User: The target is UPF0237 protein ASJ35_04115, from bacteria.

Target sequence: MEAVITVVGNDKVGILAQVCTACAEANVNVEEVTQRILRGTFAMIMLVDVSSCSMDFTAFAEKMKQKGDELGVDVRCTRQEIYDAMHRI

Starting antibody Fv, with heavy (HC) and light (LC) chains each numbered sequentially: VH: EVQLVESGGGLVQPGGSLRLSCAASGFTFSVAEMHWVRQAPGKGLEWVASILILFGLTSYADSVKGRFTISADTSKNTAYLQMNSLRAEDTAVYYCARVKQVIIGGYPNNFFDYWGQGTLVTVSS VL: DIQMTQSPSSLSASVGDRVTITCRASQSIGNNLAWYQQKPGSAPSLLIYSATTRASGVPSRFSGSRSGTDFTLTISSLQPEDFATYYCQQTDDSMRTTFGQGTKVEIK

Predicted starting complex, target first:
Amino acid sequence: MEAVITVVGNDKVGILAQVCTACAEANVNVEEVTQRILRGTFAMIMLVDVSSCSMDFTAFAEKMKQKGDELGVDVRCTRQEIYDAMHRI
Amino acid sequence: EVQLVESGGGLVQPGGSLRLSCAASGFTFSVAEMHWVRQAPGKGLEWVASILILFGLTSYADSVKGRFTISADTSKNTAYLQMNSLRAEDTAVYYCARVKQVIIGGYPNNFFDYWGQGTLVTVSS
Amino acid sequence: DIQMTQSPSSLSASVGDRVTITCRASQSIGNNLAWYQQKPGSAPSLLIYSATTRASGVPSRFSGSRSGTDFTLTISSLQPEDFATYYCQQTDDSMRTTFGQGTKVEIK
């Protein structure tokens, strides 16, 4: 059960540590992290395993968005399995 | 395990068109950065195009810009290279490759960790 | 675009020889350089990434080093399976990566 977290904004150093900590607090395992500079904007793409998440996915996604708001960056979560299920017919 | 399988190569006349496919498995395709690299017979490697799939961001070598289009279909886990207005100098084996990133000392480092087997495109009258 | 100047274009060597291949980047790329080995009829395979780090399964006779914008691949004792073509690649701008021209290592 995988989800994608994207982080977009101006501050890249402290952001990784805080987002990873928020994942760990929700029992979400961070599998991969990729960083890019996209036209002068920092972007981070995280592949995470939400199978053992301590809350439902909607609550987790809102928690991560709120963490982004605290950090001054745009944080979004999308569950990969919803995408896959829609395409398996 | 990661697999990349190219297909769609063949013989085509100058000015013609061809679409290459790179079928991917063993990783989360929607977040990948994928590349096409070509190699003319007896020659070196030449980067052709790239796509960062999640954001739909593309880049092209000057030699193909305006003629080639890289794309991806996440429902099929497949990257494509649409090649139009083909020329004899486009004759090559075309490889697709996946970017892996590692972060060393806080700095991202990129490389191609998996390559497909290649597909041959021959542009000849 | 970042240019990678690789030398030599070819060399002949015997089993057991020390072989050195160099790449120069046209601008600073930090450690964003990879080395690939390619045997005839096959796709390239990763040898070194981040200028000095061996990929998994790569023998210790392969090493990479950097001095400024100059990068070196060394094979300390050439083996029969090492006769191949070697390429460097800059990945500082991964979306617009470039390769060196290649170095063919042939049996003497």
């Amino acid at each position: 059960m995988e989800a994608v977290i994207t982080v977009v904004g101006n501050d890249k150093v402290g952001i990784l540590a805080q987002v990873c900590t928020a994942c760990a607090e929700a029992n979400v395992n961070v599998e991969e992290v990729t960083q890019r500079i996209l036209r002068g904007t920092f972007a981070m793409i995280m592949l995470v395993d939400v199978s053992s998440c301590s809350m439902d996915f909607t609550a987790f996604a809102e928690k991560m968005k709120q963490k982004g708001d605290e950090l001054g960056v745009d944080v979004r979560c999308t569950r990969q399995e919803i995408y896959d299920a829609m395409h398996r017919i | 395990e990661v697999q990349l399988v190219e297909s769609g190569g063949g013989l085509v006349q100058p000015g013609g068109s061809l679409r290459l496919s790179c079928a991917a498995s063993g990783f989360t395709f929607s977040v990948a950065e994928m590349h096409w690299v070509r190699q003319a017979p007896g020659k070196g490697l030449e980067w052709v195009a790239s796509i960062l799939i999640l954001f739909g961001l593309t880049s092209y070598a000057d030699s193909v810009k305006g003629r080639f289009t890289i794309s991806a279909d996440t429902s099929k886990n497949t990257a494509y290279l649409q090649m139009n207005s083909l020329r004899a100098e486009d004759t090559a084996v075309y490889y697709c490759a996946r970017v892996k990133q590692v972060i060393i000392g806080g700095y991202p480092n990129n490389f191609f960790d998996y390559w497909g087997q290649g597909t041959l495109v021959t542009v000849s009258s | 675009d970042i240019q990678m100047t690789q030398s030599p274009s070819s060399l002949s060597a015997s089993v057991g020889d020390r072989v050195t291949i160099t790449c120069r980047a046209s601008q600073s790329i930090g450690n964003n350089l990879a080395w690939y080995q390619q045997k005839p009829g096959s796709a390239p395979s990763l040898l070194i990434y981040s200028a000095t780090t061996r990929a998994s399964g790569v023998p210790s006779r392969f090493s990479g080093s950097r001095s400024g914008t100059d990068f070196t691949l060394t094979i300390s004792s050439l083996q029969p399976e090492d006769f191949a073509t070697y390429y460097c690649q800059q990945t500082d701008d991964s979306m617009r990566t470039t390769f060196g021209q290649g170095t063919k290592v042939e049996i003497k």

Reply: Every structure and binding effect here is a computed prediction, and none has been measured.

User: The first round is HC Phe55Ser. This CDR-H2 phenylalanine rests on target Leu38 and Ile45. Is the variant predicted to bind more tightly than the starting design?

Reply: No, less tightly, and the modelled complex is uncertain. Serine is probably too small and polar to cover those greasy side chains.

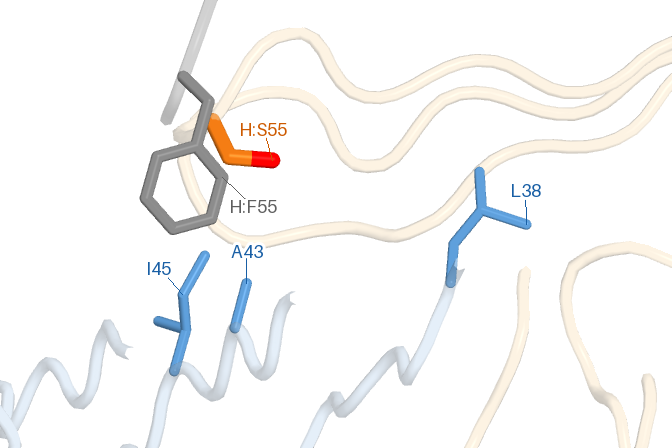
HC Phe55Ser by target Leu38, Ala43 and Ile45, with the old side chain gray, the new one orange and target residues blue. Only one of the repeated predictions is pictured each time, with dashes for its possible hydrogen bonds; some don't hold up in repeat predictions, and the text doesn't count them.

User: If we make HC Phe55Leu + Gln101Leu, do we lose affinity? Gln101, in CDR-H3, lies against target Thr34 and Gln35 and hydrogen-bonds to the Gln35 backbone.

Reply: Yes, predicted affinity falls, and no dependable binding position emerges. Leucine offers neither the broad ring at 55 nor the hydrogen bond at 101, so either mutation could be responsible.

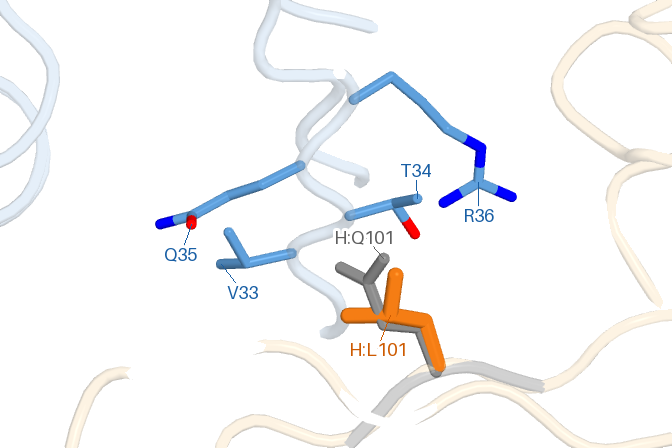
HC Gln101Leu, overlaid on the earlier pose, by target Thr34 and Gln35.

User: How does HC Leu52Arg + Leu54Tyr change affinity? Both leucines contact target Ile45.

Reply: It probably leaves it about unchanged. The antibody shifts: Arg52 hydrogen-bonds to the target's Gln35 backbone, while Tyr54 keeps Ile45 and hydrogen-bonds to Tyr83. HC Phe55 gains target Thr34 through Arg36, but HC Val31 leaves target Val4 and Ile45, and HC Glu33 loses its salt bridge to target Arg36. The trade seems to balance, and the starting sequence remains the working design.

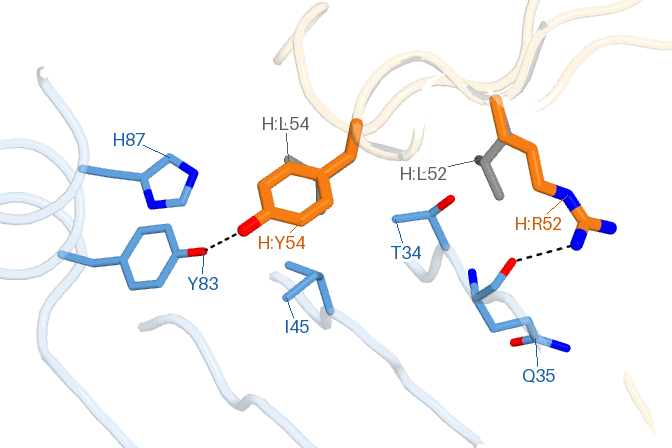
HC Leu52Arg + Leu54Tyr near target Gln35, Ile45 and Tyr83, with the old binder overlaid on the new pose.

User: Would you keep or drop HC Gln101Trp, which replaces the glutamine bonded to the target's Gln35 backbone?

Reply: Drop it; predicted binding suffers, and the antibody's placement becomes doubtful. A bulky, rigid indole probably cannot reproduce glutamine's fit against that strand.

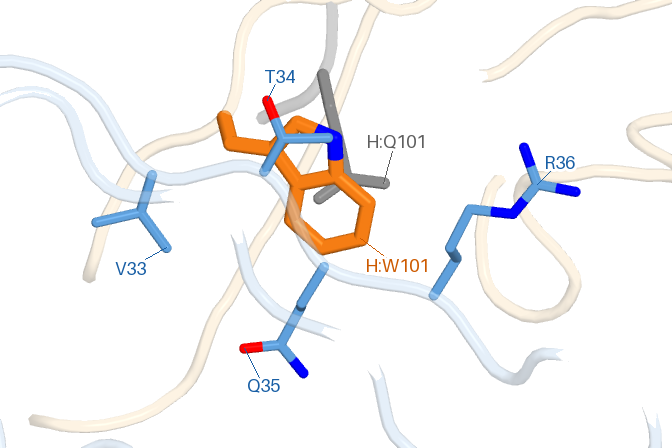
HC Gln101Trp beside target Val33 through Arg36.

User: Would HC Gln101Thr, at the same contact with target Thr34 and Gln35, leave the antibody binding any differently?

Reply: Yes, it is predicted to bind more weakly, with no reliable arrangement. Threonine is polar but short, which suggests this position needs glutamine's reach as well as its hydrogen bonding.

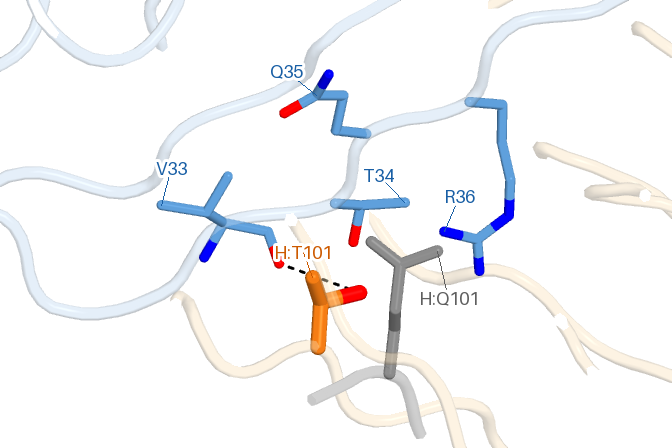
HC Gln101Thr beside target Val33 through Arg36.

User: Characterise the effect of HC Val99Glu + Gln101Leu. Val99 only grazes target Arg36, while Gln101 holds the Gln35 backbone.

Reply: Unfavourable: predicted binding suffers, and the model settles on no clear complex. Glutamate might pair with arginine, but any benefit seems insufficient to offset losing Gln101.

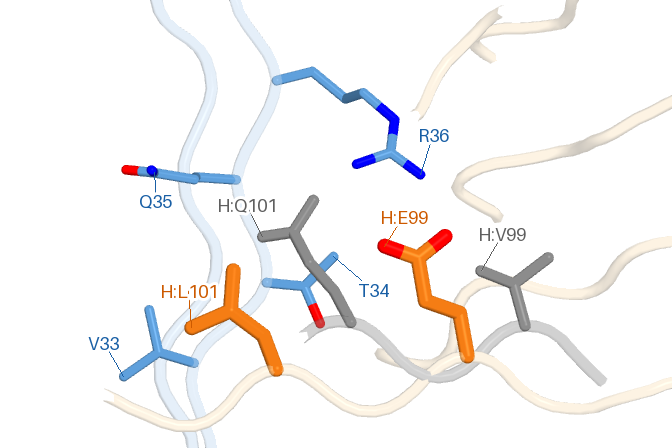
HC Val99Glu + Gln101Leu near target Thr34, Gln35 and Arg36.

User: HC Ser30 hydrogen-bonds to target Gln80, and HC Leu57 leans on target Leu38. Does HC Ser30Asn + Leu57Asp bind more tightly than the working design?

Reply: Yes, far more tightly in the prediction, and it becomes the working design. Asn30 keeps the Gln80 bond, while Asp57 just brushes target Leu38 and Arg39. The amide may suit Gln80 better, and the acid may complement Arg39, but these contacts hardly explain so large a gain, and neither mutation is tested alone.

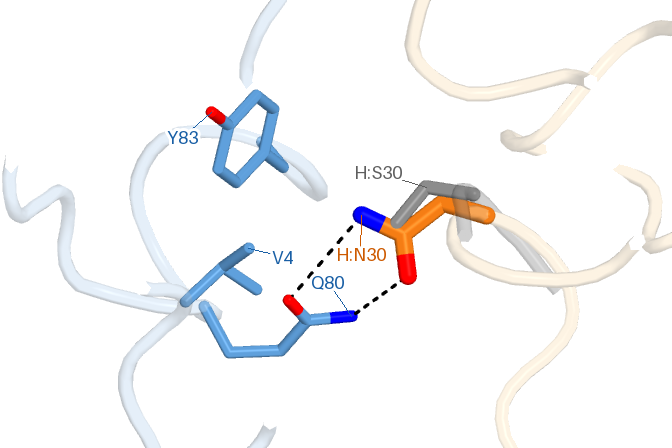
HC Ser30Asn near target Val4, Gln80 and Tyr83.

User: If we make HC Glu33Ala + Ile53Trp, do we lose affinity? Glu33 lies against target Arg36 in a salt bridge, and Ile53 has no lasting target contact.

Reply: Yes, predicted affinity falls sharply, and the binding position is unresolved. Losing the charge pairing is a plausible cause, though the tryptophan could also disturb CDR-H2.

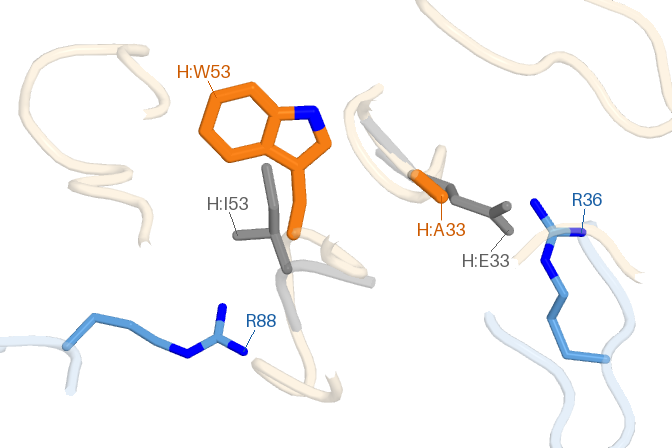
HC Glu33Ala + Ile53Trp, overlaid on the earlier pose, with target Arg36 and Arg88.

User: HC Thr28 touches target Leu47, and HC Phe55 now covers target Thr6, Val8, Leu38, Ala43 and Ile45. How does HC Thr28Arg + Phe55Tyr change affinity?

Reply: It probably lowers it. Arg28 keeps Leu47, reaches target Gln80 and forms a salt bridge with Glu2. Tyr55 hydrogen-bonds to the target's Met44 backbone but leaves Thr6 and Leu38, and HC Leu52 also loses Leu38. The new polar bonds may not repay the lost packing.

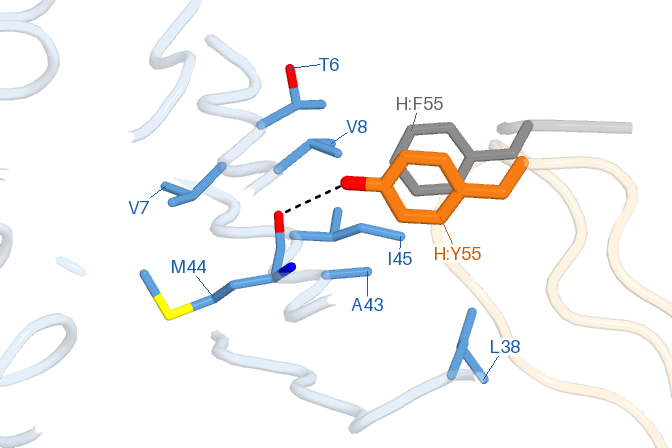
HC Phe55Tyr among target Val8, Ala43, Met44 and Ile45.

User: Would you keep or drop HC Leu52Gly + LC Ser94Lys? Leu52 sits on target Leu38 and Ile45, and Ser94 skims target Arg36.

Reply: Drop it; predicted binding suffers badly. The antibody moves, Gly52 merely grazes Arg36, and Lys94 finds no steady partner. Glycine probably leaves a gap over the hydrophobic patch, and lysine may be repelled by the arginine.

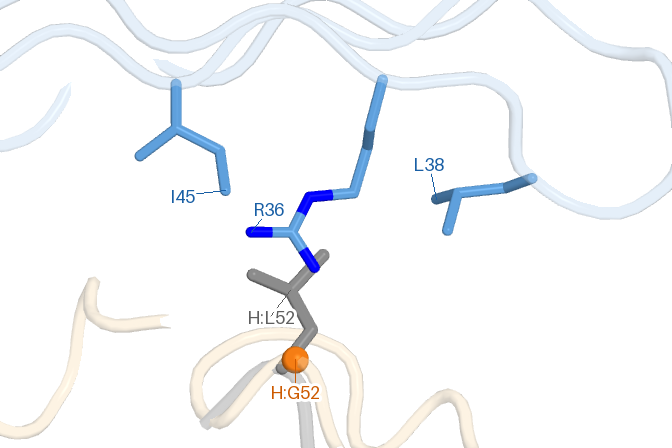
HC Leu52Gly near target Arg36, Leu38 and Ile45.

User: Would HC Asn30Tyr + Ile53Glu change binding? Asn30 bonds to target Gln80, while Ile53 has no regular partner.

Reply: Yes, it is predicted to bind much more weakly. Tyr30 gives up that bond to rest on target Tyr83, and Glu53 only brushes His87. HC Leu52 trades target Leu38 for Arg36, and HC Phe55 loses target Val8. The lost bond and disturbed CDR-H2 packing may both contribute.

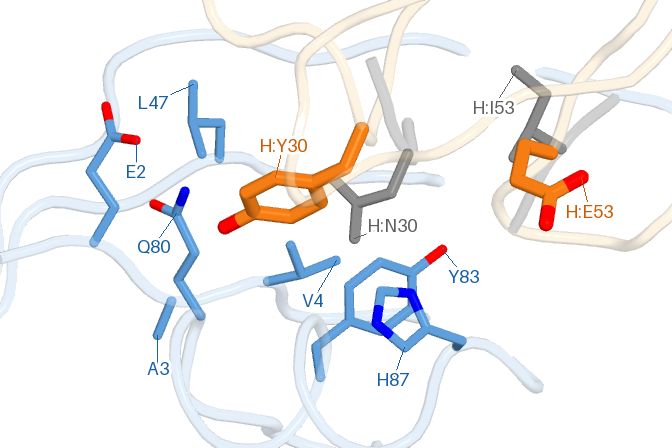
HC Asn30Tyr + Ile53Glu near target Gln80, Tyr83 and His87.

User: Characterise the effect of HC Ile53Lys + Val99Trp. Ile53 makes no consistent contact, and Val99 lightly touches target Arg36.

Reply: Unfavourable: predicted binding suffers. The antibody repositions, and neither new residue steadily engages the target. Direct contacts explain little here; the mutations may alter loop shape.

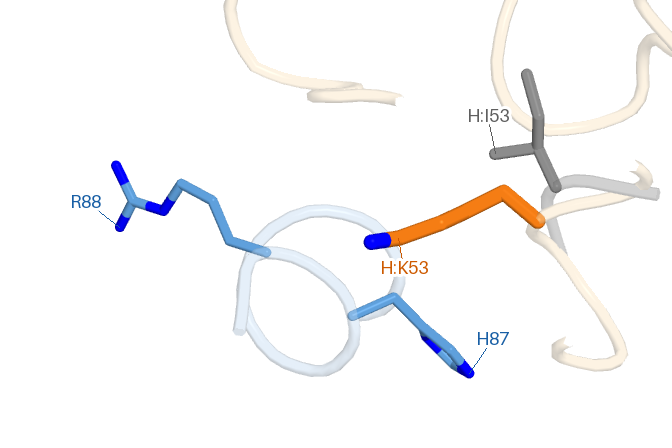
HC Ile53Lys with target His87 and Arg88.

User: Does HC Asn30Trp + Leu52Glu bind more tightly than the working design? Asn30 bonds to target Gln80, and Leu52 covers target Leu38 and Ile45.

Reply: No, far less tightly by prediction, with no trustworthy placement. Tryptophan may be too large beside Gln80, and glutamate would bring a charge to a greasy surface.

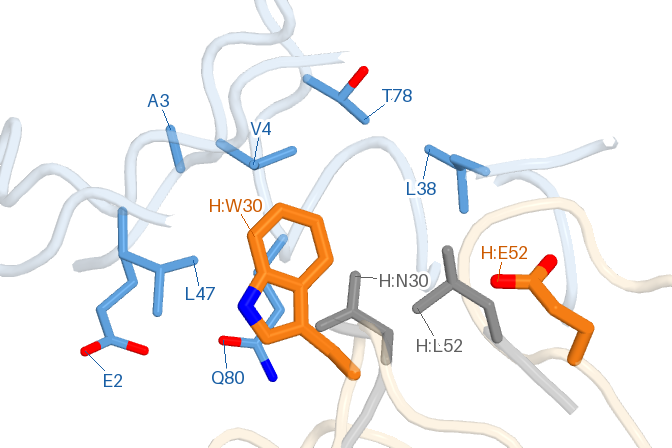
HC Asn30Trp + Leu52Glu with target Leu38, Leu47 and Gln80.

User: If we make HC Val99Met + LC Ser94Thr, do we lose affinity? Both existing residues make only glancing contact with target Arg36.

Reply: No, we are predicted to gain it, and this becomes the working design. Met99 still just grazes Arg36, while Thr94 settles against target Ile37. Threonine's extra methyl plausibly suits that hydrophobic neighbour, though methionine's share cannot be separated out.

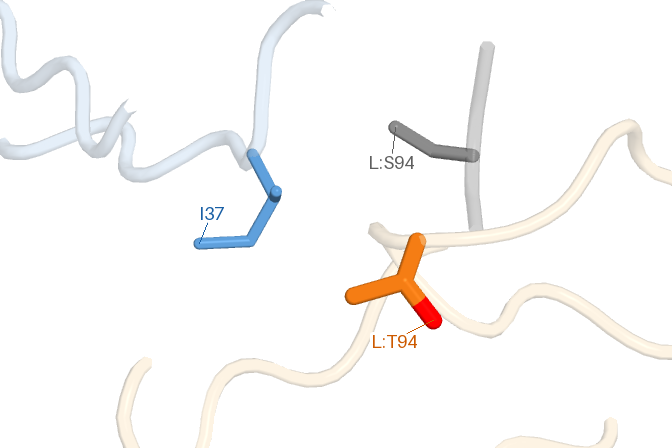
LC Ser94Thr beside target Ile37, with the old binder overlaid on the new pose.

User: How does HC Leu54Ile + Phe55Tyr change affinity? Leu54 contacts target Ile45 and Tyr83, and Phe55 spans the patch from target Thr6 to Ile45.

Reply: It probably lowers it greatly. Ile54 keeps Ile45 but exchanges Tyr83 for Val4. Tyr55 retains the ring's contacts and hydrogen-bonds to the target's Val7 and Met44 backbones, while HC Thr74 loses its bond to target His87. Both variants containing Tyr55 fare worse, so burying its hydroxyl may be costly, but neither isolates it.

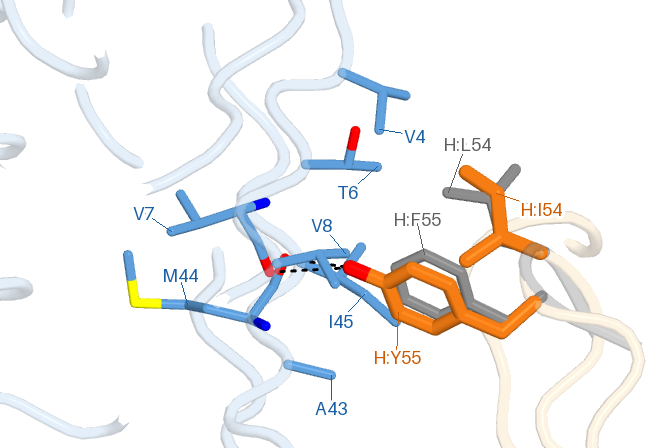
HC Leu54Ile + Phe55Tyr by target Val4, Val7, Met44 and Ile45.

User: Would you keep or drop LC Thr91Asp? This CDR-L3 threonine has no stable contact with the target.

Reply: Keep it; predicted binding improves, making this the working design. Asp91 forms a salt bridge with target Arg36, and HC Thr28 gains a hydrogen bond to target Glu2. Giving the arginine another polar partner is the likely benefit.

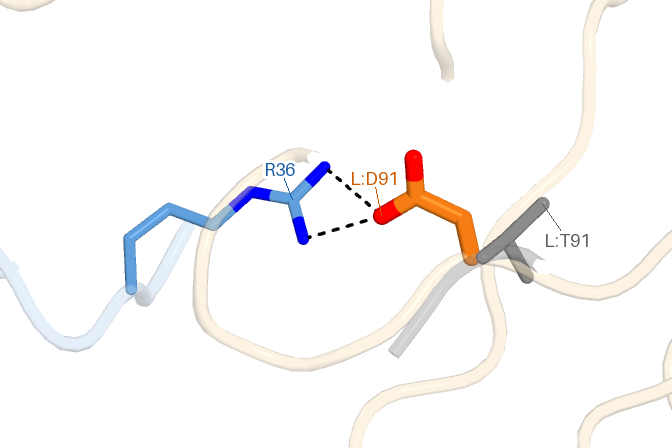
LC Thr91Asp beside target Arg36.

User: Would LC Asp93Ser change binding? Asp93 lies against target Ile37, and their backbones share a hydrogen bond.

Reply: No, predicted binding is essentially the same, so the working design stands. Ser93 preserves both interactions, although HC Val31 loses target Leu47. The backbone bond seems to matter more here than the charge.

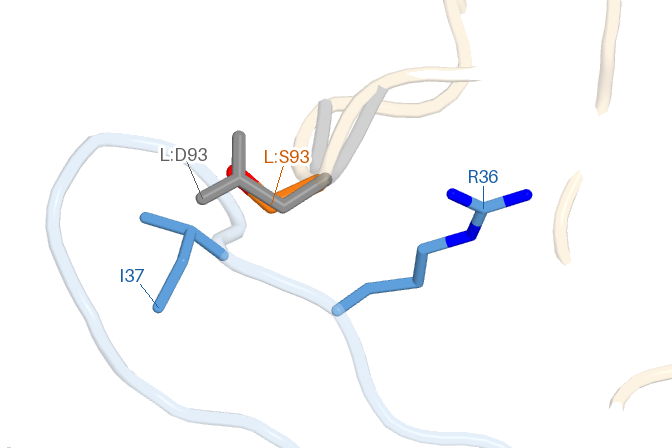
LC Asp93Ser beside target Arg36 and Ile37.

User: Characterise the effect of HC Lys100Thr + LC Asp91Phe. Lys100 just reaches target Glu32, and Asp91 is salt-bridged to target Arg36.

Reply: Neutral: predicted binding is about unaltered, and the working design stays. Thr100 has no steady contact and Phe91 only brushes Arg36, but HC Asn110 now hydrogen-bonds to that arginine. This may compensate, suggesting that the Asp91 bridge is replaceable.

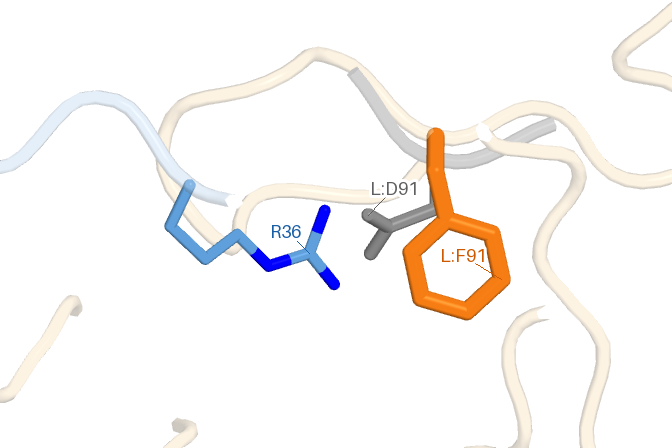
LC Asp91Phe beside target Arg36.

User: Which design is best overall?

Reply: The one carrying HC Ser30Asn + Leu57Asp + Val99Met and LC Thr91Asp + Ser94Thr. It is predicted to bind far better than the start, with a confidently modelled interface.

Its sequence is: VH: EVQLVESGGGLVQPGGSLRLSCAASGFTFNVAEMHWVRQAPGKGLEWVASILILFGDTSYADSVKGRFTISADTSKNTAYLQMNSLRAEDTAVYYCARMKQVIIGGYPNNFFDYWGQGTLVTVSS VL: DIQMTQSPSSLSASVGDRVTITCRASQSIGNNLAWYQQKPGSAPSLLIYSATTRASGVPSRFSGSRSGTDFTLTISSLQPEDFATYYCQQDDDTMRTTFGQGTKVEIK

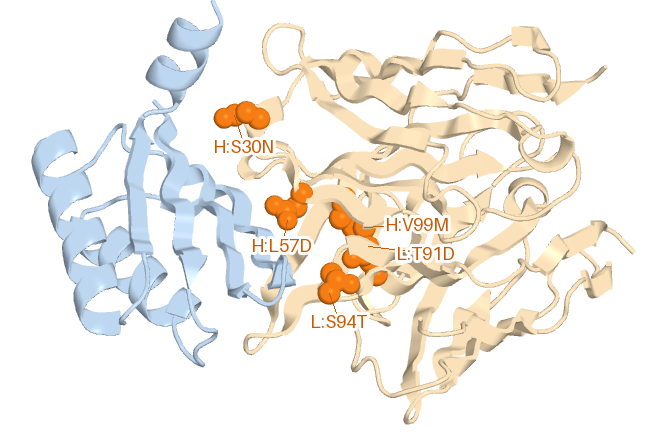
The whole final complex, with the target pale blue, the binder pale orange and side chains that differ from the start as orange spheres.

User: What does this target want from a binder?

Reply: The predictions favour hydrophobic cover for its exposed sheet. HC Phe55 spans target Thr6, Val8, Leu38, Ala43 and Ile45, supported around Ile45 by HC Val31, Leu52 and Leu54.

Along the target's Thr34 to Ile37 strand, they favour backbone hydrogen bonds, from the long amide of HC Gln101 to Gln35 and from the LC 93 main chain to Ile37, where aspartate or serine serves. HC Ile103 adds packing against target Leu16, Val33 and Gln35.

Target Arg36 appears to want acidic or polar partners, here HC Glu33 and LC Asp91, and in the final model HC Asp57 pairs with target Arg39. Compact polar residues suit the rim, with HC Asn30 bonding to target Gln80 and HC Thr28 to target Glu2.

The predictions argue against replacing HC Gln101 or shrinking HC Phe55. With less certainty, because these come from paired mutations, they also disfavour tyrosine at HC 55, aromatics at HC 30, glycine or glutamate at HC 52, alanine at HC 33, and bulky or charged replacements for HC Ile53.